Side-chain replacements in a nanobody against an Asanoa DUF937 protein

The target is a DUF937 domain-containing protein from Asanoa, possibly a single domain of it. The site combines helical surfaces with adjoining loops and presents both charged and nonpolar side chains.

Target sequence: MDLDEITKLAQNERVRRLLLSVLNRAGDGVDLNRLLDQLQQGGLQQQVQSWIHTSPGREVSGAQIRDALGAANLDAAADSAGMTPDQAADTLADLLPRLVDRASPGGALPDATTLQDAFTTVLLGEPEPREDHA

Starting nanobody (VHH): QVQLQESGGGLVQPGGSLRLSCSASGSLFGIIVMGWYRQALGKQRELVANIRSNGRINYIDSVKGRFTISRDNAKNMVYLQMNSLKPEDTAVYFCNALQLTRGDKLRINDYWGQGTQVTVSS

Predicted starting complex, target first:
């Protein structure tokens, strides 16, 4: 799994906040599988499967992302990122195929713990210990 | 739970300075980034500056060289020194903190203060 490109994109604070919001929807930690399940239930099953198994995967539009996430979820993510809903939807449509492709080398996603640790590192970095934590 | 309280907003003339303070209280272990956002009337909320637990600082381009974010870990305070203020800096300024905790499962919590008004006008 090579997430260097996603790490570079996450240096943009709006992009980082957007990805964090959609991956950590209920404060339950980063969960890529839950996001992908939501997108598939929202009509993007063929697109999501292509991002995992094919390179390059199928494109998706901002409108398709909006429809699949639903207005409430998209609005919350956009607000967290300091974007309009249209900007958030278009950004996700651009980023998610690449993010999923890079997370699934060889056409399969790693186990959930590996994914969570990797994306937590990419989006948040390992927290430095507090001085009394060592 | 983390509570954030902003202070230091007010009315200032163009070219003036203000210092915003954010006091954090509650269960503070695991805060990995704190920062300032602002929202002008009729606009989206936008990042202004943040500071990560490893000391890395980010600013948006429009405030670079004029604003300075800093942190006092002993007091659990984050500051935004705002110099050379312009009318376009007029906004409500919000403190934000992201917390990562590793209990029985990973938790990522996003906390916001109530905001403090900054008004820059002649």
């Amino acid at each position: 799994m090579d997430l260097d490109e996603i790490t570079k994109l996450a240096q943009n604070e709006r992009v980082r906040r957007l990805l964090l919001s959609v991956l950590n929807r209920a404060g339950d930690g980063v969960d890529l599988n839950r996001l992908l399940d939501q997108l598939q239930q929202g009509g993007l099953q063929q697109q999501v499967q292509s991002w995992i198994h094919t390179s390059p995967g199928r494109e998706v539009s901002g409108a398709q992302i909006r429809d699949a996430l639903g207005a409430a979820n998209l609005d919350a993510a956009a607000d967290s990122a300091g974007m309009t809903p249209d900007q958030a939807a278009d950004t996700l449509a651009d980023l998610l195929p690449r993010l999923v492709d890079r997370a699934s080398p060889g056409g399969a996603l790693p186990d959930a713990t590996t994914l969570q640790d990797a994306f937590t590192t990419v989006l948040l970095g390992e927290p430095e210990p507090r001085e009394d934590h060592a | 739970q983390v509570q954030l309280q902003e202070s230091g907003g007010g009315l200032v003339q163009p070219g003036g300075s203000l210092r915003l303070s954010c006091s954090a209280s509650g269960s503070l272990f695991g805060i990995i980034v704190m920062g300032w956002y602002r929202q002008a009337l009729g606009k989206q909320r936008e990042l202004v500056a943040n500071i990560r637990s490893n000391g890395r600082i980010n600013y948006i381009d429009s405030v670079k060289g004029r604003f300075t974010i800093s942190r006092d870990n002993a007091k659990n305070m984050v500051y935004l020194q705002m110099n050379s203020l312009k009318p376009e800096d007029t906004a409500v300024y919000f403190c934000n903190a992201l917390q990562l905790t590793r209990g029985d499962k990973l938790r990522i919590n996003d906390y916001w203060g109530q905001g403090t008004q900054v008004t820059v006008s002649s």

All structures and outcomes come from computation, not experiment. Numbering runs sequentially along each chain rather than by an antibody scheme, and residues belong to the binder unless marked as the target's. Each step modifies the working design, the best so far.

Step 1. Carrying I108L, the binder is predicted to bind far worse than the working design. In CDR3, I108 lies against target N24, G29 and L124, and its backbone hydrogen-bonds to target N24. The variant cannot be placed reliably. Leucine is equally nonpolar but branches differently, so shape may matter in this setting.

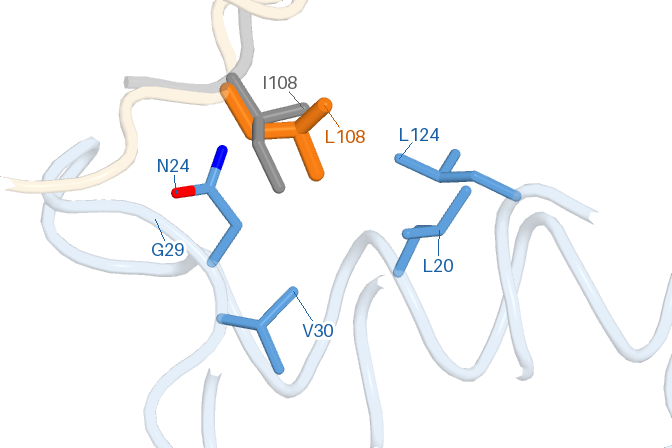
I108L near target L20, N24 and L124, with the old side chain gray, the new one orange and target residues blue. Here and below, any dashes link polar atoms that lie close in one sampled model; the text follows the consensus of the predictions, so the two can differ.

Step 2. Next to the working design, the D110G variant is expected to bind far worse. D110 in CDR3 forms a salt bridge with target R17. Glycine removes the charge and loosens the backbone, and either could explain why no dependable complex emerges.

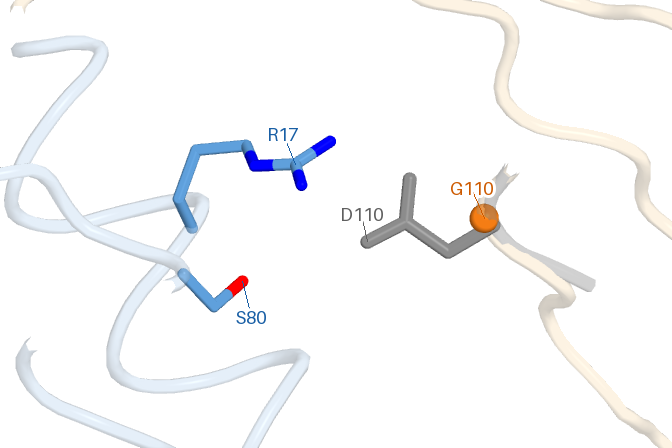
D110G, laid onto the earlier pose, with target R17 and S80.

Step 3. For N96Y with I108A, the computed verdict is a greatly impaired binder. In CDR3, N96 only grazes target R17, and tyrosine adds bulk there, while alanine removes most of the nonpolar side chain at 108. The pose becomes uncertain, and the two effects cannot be separated.

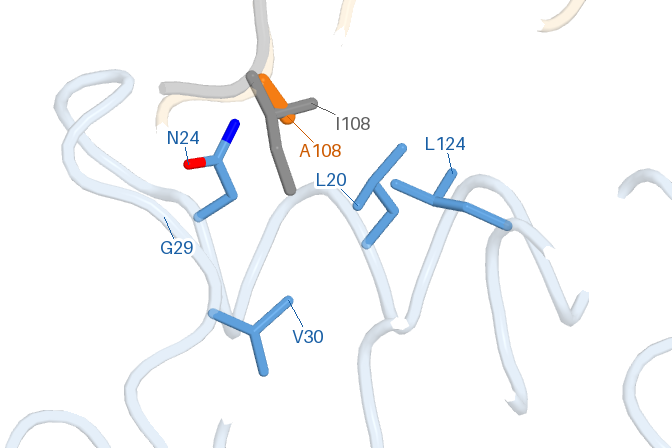
I108A, laid onto the earlier pose, with target L20, N24 and L124.

Step 4. With N58K, predicted binding improves. In CDR2, N58 hydrogen-bonds to target E13, whereas lysine merely brushes target Q11. Framework Y37 now bonds to target E13 and rests against target R17, and the Q44 contacts extend to a backbone hydrogen bond with target R14. N50 loses its bond to target E13, and R45 its salt bridge with target D79. The gain seems to come from this rearrangement more than from lysine's own contact. N58K is kept.

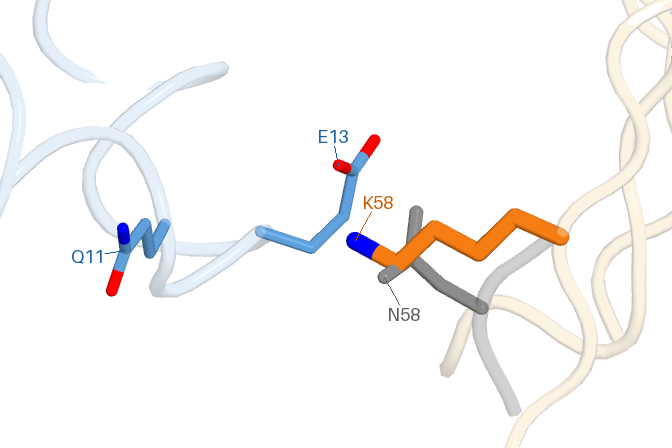
N58K with target Q11 and E13.

Step 5. The modelled affinity with V33R trails that of the working design by a wide margin. V33 in CDR1 has no stable target contact. Arginine adds length and positive charge, but the variant has no trustworthy pose, so contacts offer no explanation.

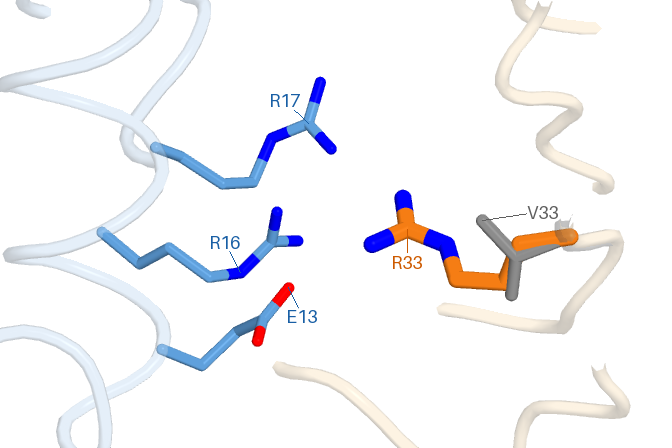
V33R, laid onto the earlier pose, with target E13, R16 and R17.

Step 6. The D110E variant is predicted to bind much less strongly than the working design. Glutamate keeps the charge that pairs with target R17 but is one methylene longer, and the complex is no longer well defined. The salt bridge appears to need the right reach as well as the right charge.

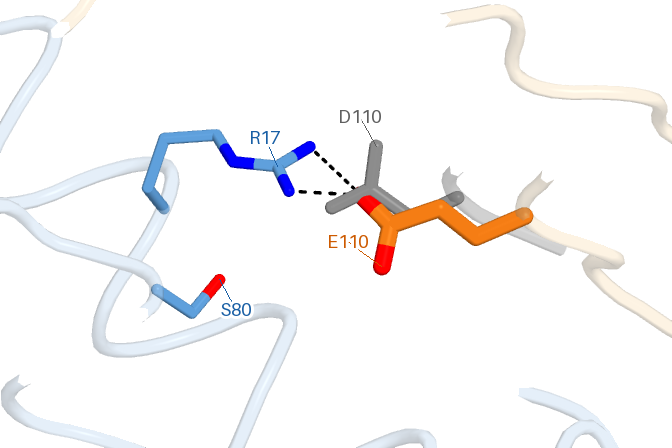
D110E with target R17 and S80.

Step 7. Carrying I32K, V33R and N109Y, the binder is predicted to bind better. In CDR1, R33 forms a salt bridge with target E13 and hydrogen-bonds to the backbone of target L124, despite the like charge of target R16 nearby. K32 lies against target L124 as isoleucine did, and position 109 in CDR3 still only skims target G27. R52 gains a salt bridge with target E126, while R107 loses one with target D28. Since V33R alone scored poorly, its value apparently depends on one or both companions. All three replacements are kept.

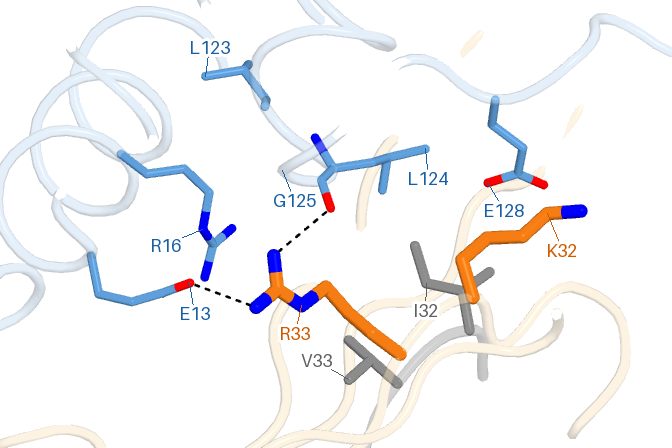
V33R and I32K with target E13, R16 and L124.

Step 8. Next to the working design, the variant with L28T and R52L is expected to bind better. Position 28 in CDR1 makes no lasting contact before or after. In CDR2, leucine gives up the salt bridge with target E126 but stays against target G125. R33 settles against target R16, L100 regains target L124, and Q44 hydrogen-bonds to target Q87. Removing a positive charge near R33 may help, though neither replacement is tested alone. Both are kept.

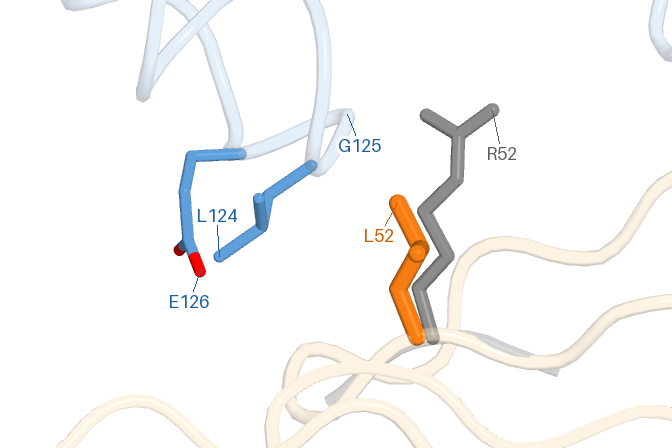
R52L with target L124, G125 and E126.

Step 9. For L106F with R107Y, the computed verdict is a roughly equivalent binder. In CDR3, phenylalanine turns glancing contacts into packing against target Q116, D117 and T120, with backbone bonds to target V30 and Q116. Tyrosine trades the salt bridge that R107 again makes with target D28 for contact along target G27 to G29. I108 loses its backbone bond to target G27. Gains and losses seem to cancel, and the pair is not kept.

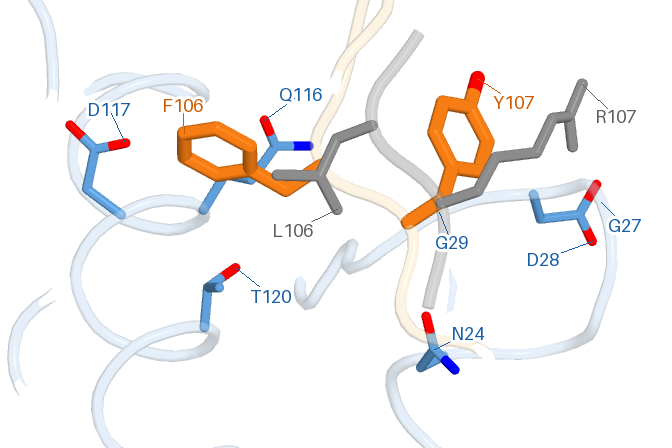
L106F and R107Y with target D28, G29, Q116 and T120.

Step 10. With N96S and D110K, predicted binding worsens sharply. Both original residues engage target R17, N96 now by a hydrogen bond and D110 by its salt bridge. Serine shortens one partner and lysine reverses the other's charge. Repulsion is a plausible, though not isolated, cause of the unresolved pose.

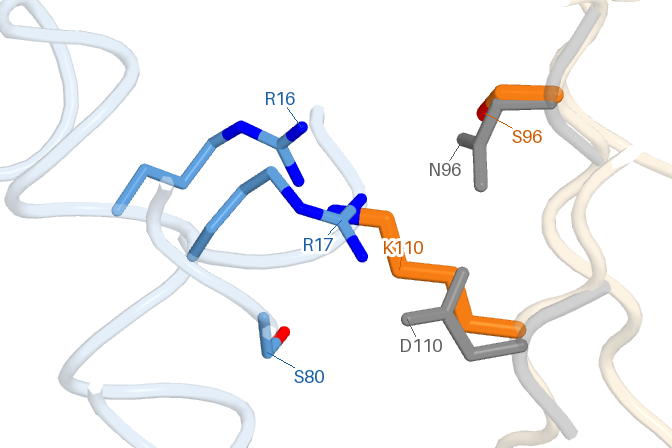
D110K and N96S, laid onto the earlier pose, with target R16 and R17.

Step 11. The modelled affinity with K58D and I108L about equals that of the working design. Aspartate loses the hydrogen bond from K58 to the backbone of target Q11. L108 keeps the backbone bond to target N24, drops that to target G27, and nestles among target L20, V30 and L124. The penalty in step 1 therefore seems to depend on the surrounding sequence. Neither replacement is kept.

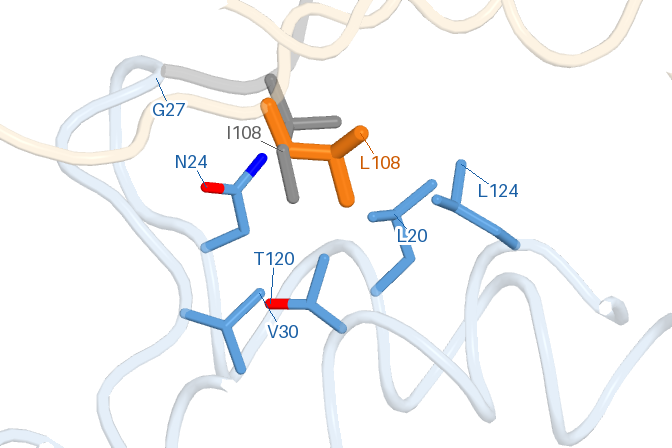
I108L with target L20, N24, V30 and L124.

Step 12. The variant with L100V and R107W is predicted to bind about as strongly as the working design. In CDR3, the smaller valine still reaches target L124. Tryptophan, like tyrosine earlier, covers target G27 to G29 in place of the salt bridge, and R56 gains a salt bridge with target E126. A broad ring may compensate for the lost charge at 107. The working design is unchanged.

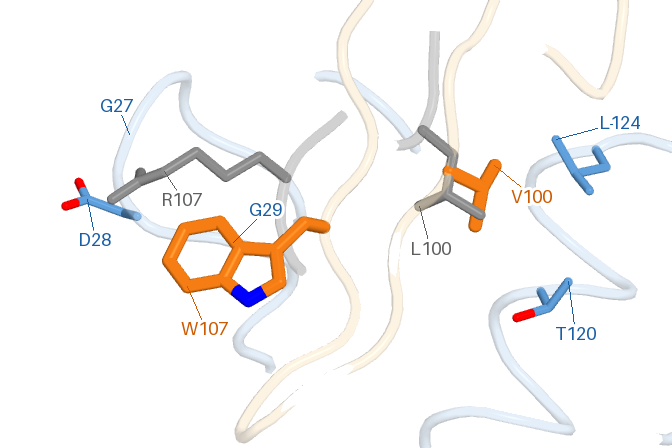
R107W and L100V with target G27, D28, G29 and L124.

Step 13. Carrying D110W, the binder is predicted to bind far worse. A bulky, neutral ring cannot form the salt bridge with target R17, and no reliable placement is found, again suggesting a specific need for aspartate.

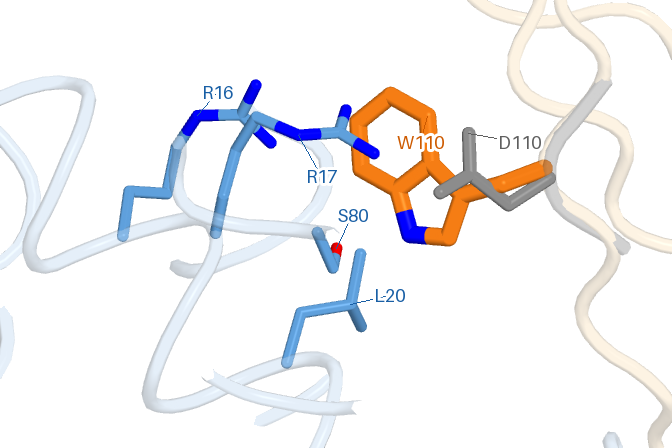
D110W, laid onto the earlier pose, with target R16, R17 and L20.

Step 14. Next to the working design, the variant with N96Q, K105H and R107K is expected to bind worse. The longer glutamine loses the hydrogen bond to target R17. In CDR3, H105 only brushes target D28, against which lysine had rested. K107 bonds to the backbone of target G27 instead of pairing with target D28, and I108 leaves target L124. Several small losses probably add up.

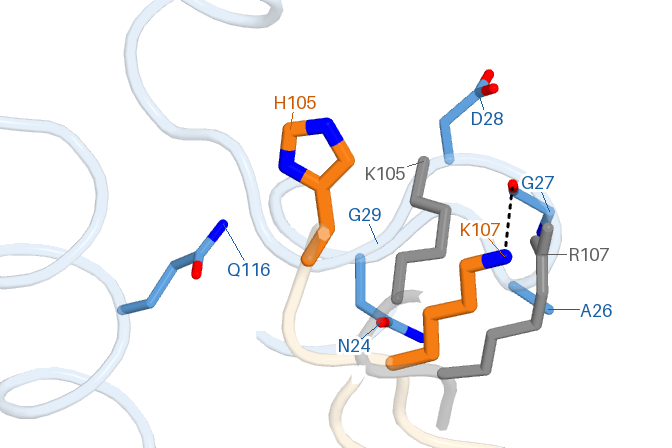
R107K and K105H with target G27, D28 and Q116.

Step 15. For R56Q, L98Y and I108T together, the computed verdict is a severely impaired binder. R56 in CDR2 lies against target P127, L98 in CDR3 against target L20, and I108 against target N24 and L124. The variant has no credible pose. Adding hydroxyl groups at two nonpolar contacts may be costly, but no single replacement can be blamed.

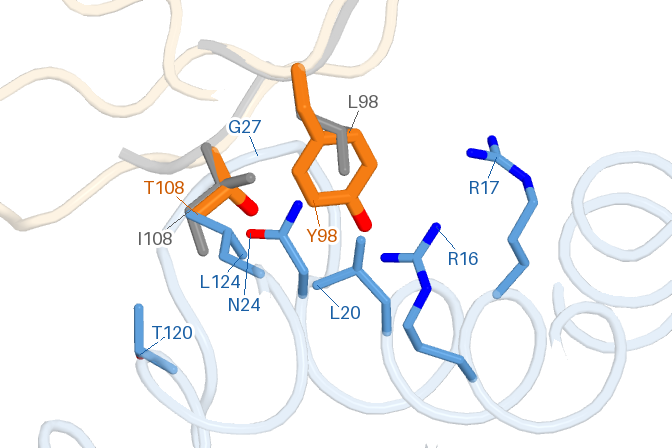
I108T and L98Y, laid onto the earlier pose, with target L20, N24 and L124.

Step 16. With R56H, R107K and D110L, predicted binding worsens greatly. The replacements alter the residues that meet target P127, D28 and R17, respectively, and the pose is indeterminate. Leucine resembles aspartate in shape but lacks its charge. Earlier results make D110L the likeliest cause, without isolating it.

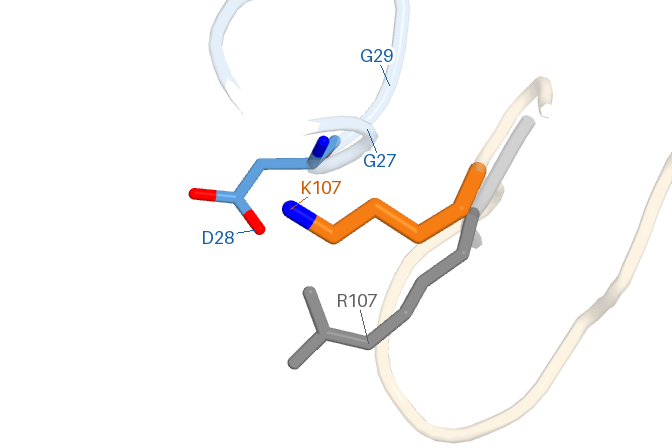
R107K, laid onto the earlier pose, with target G27, D28 and G29.

Step 17. The modelled affinity with R33Y falls far below that of the working design. Tyrosine hydrogen-bonds to target R16 but forfeits the salt bridge with target E13 and the bond to the backbone of target L124. K32 also loses target L124. In this background, arginine appears to tie together two separate parts of the site.

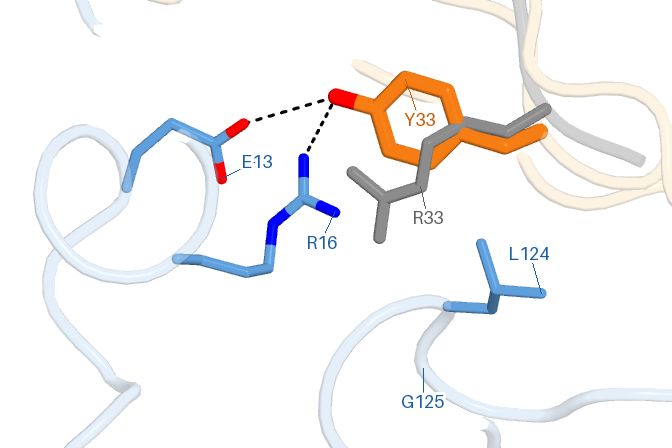
R33Y with target E13, R16 and L124.

The best design is that of step 8, carrying L28T, I32K, V33R, R52L, N58K and N109Y. Its interface is modelled with confidence, and it is predicted to bind far better than the starting nanobody.

Final sequence: QVQLQESGGGLVQPGGSLRLSCSASGSTFGIKRMGWYRQALGKQRELVANILSNGRIKYIDSVKGRFTISRDNAKNMVYLQMNSLKPEDTAVYFCNALQLTRGDKLRIYDYWGQGTQVTVSS

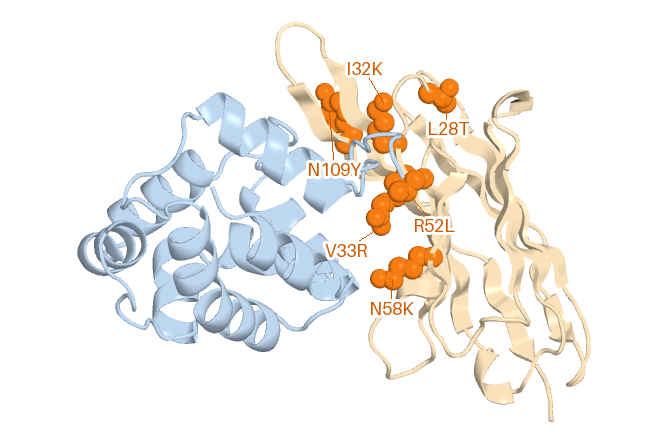
The final complex, with the target pale blue, the binder pale orange and side chains that differ from the start as orange spheres.

The predictions favor charged anchors on the helix bearing target E13 and R17, beside nonpolar cover for target L20 and L124. Position 110 calls for aspartate opposite target R17, supported by N96 and framework Y37 and W112. Position 33 favors arginine opposite target E13, although it helps only after arriving with K32 and Y109. L98, L100 and I108 supply the nonpolar surface, with valine at 100 and leucine at 108 tolerated in the later combinations tried. The periphery is more permissive: position 107 accepts arginine or, in the pairs tried, an aromatic ring, and neither the charge at 52 nor the lysine at 58 appears indispensable. The predictions argue against any tested substitute for D110, against tyrosine at 33 and, less certainly, against small or polar side chains at 108.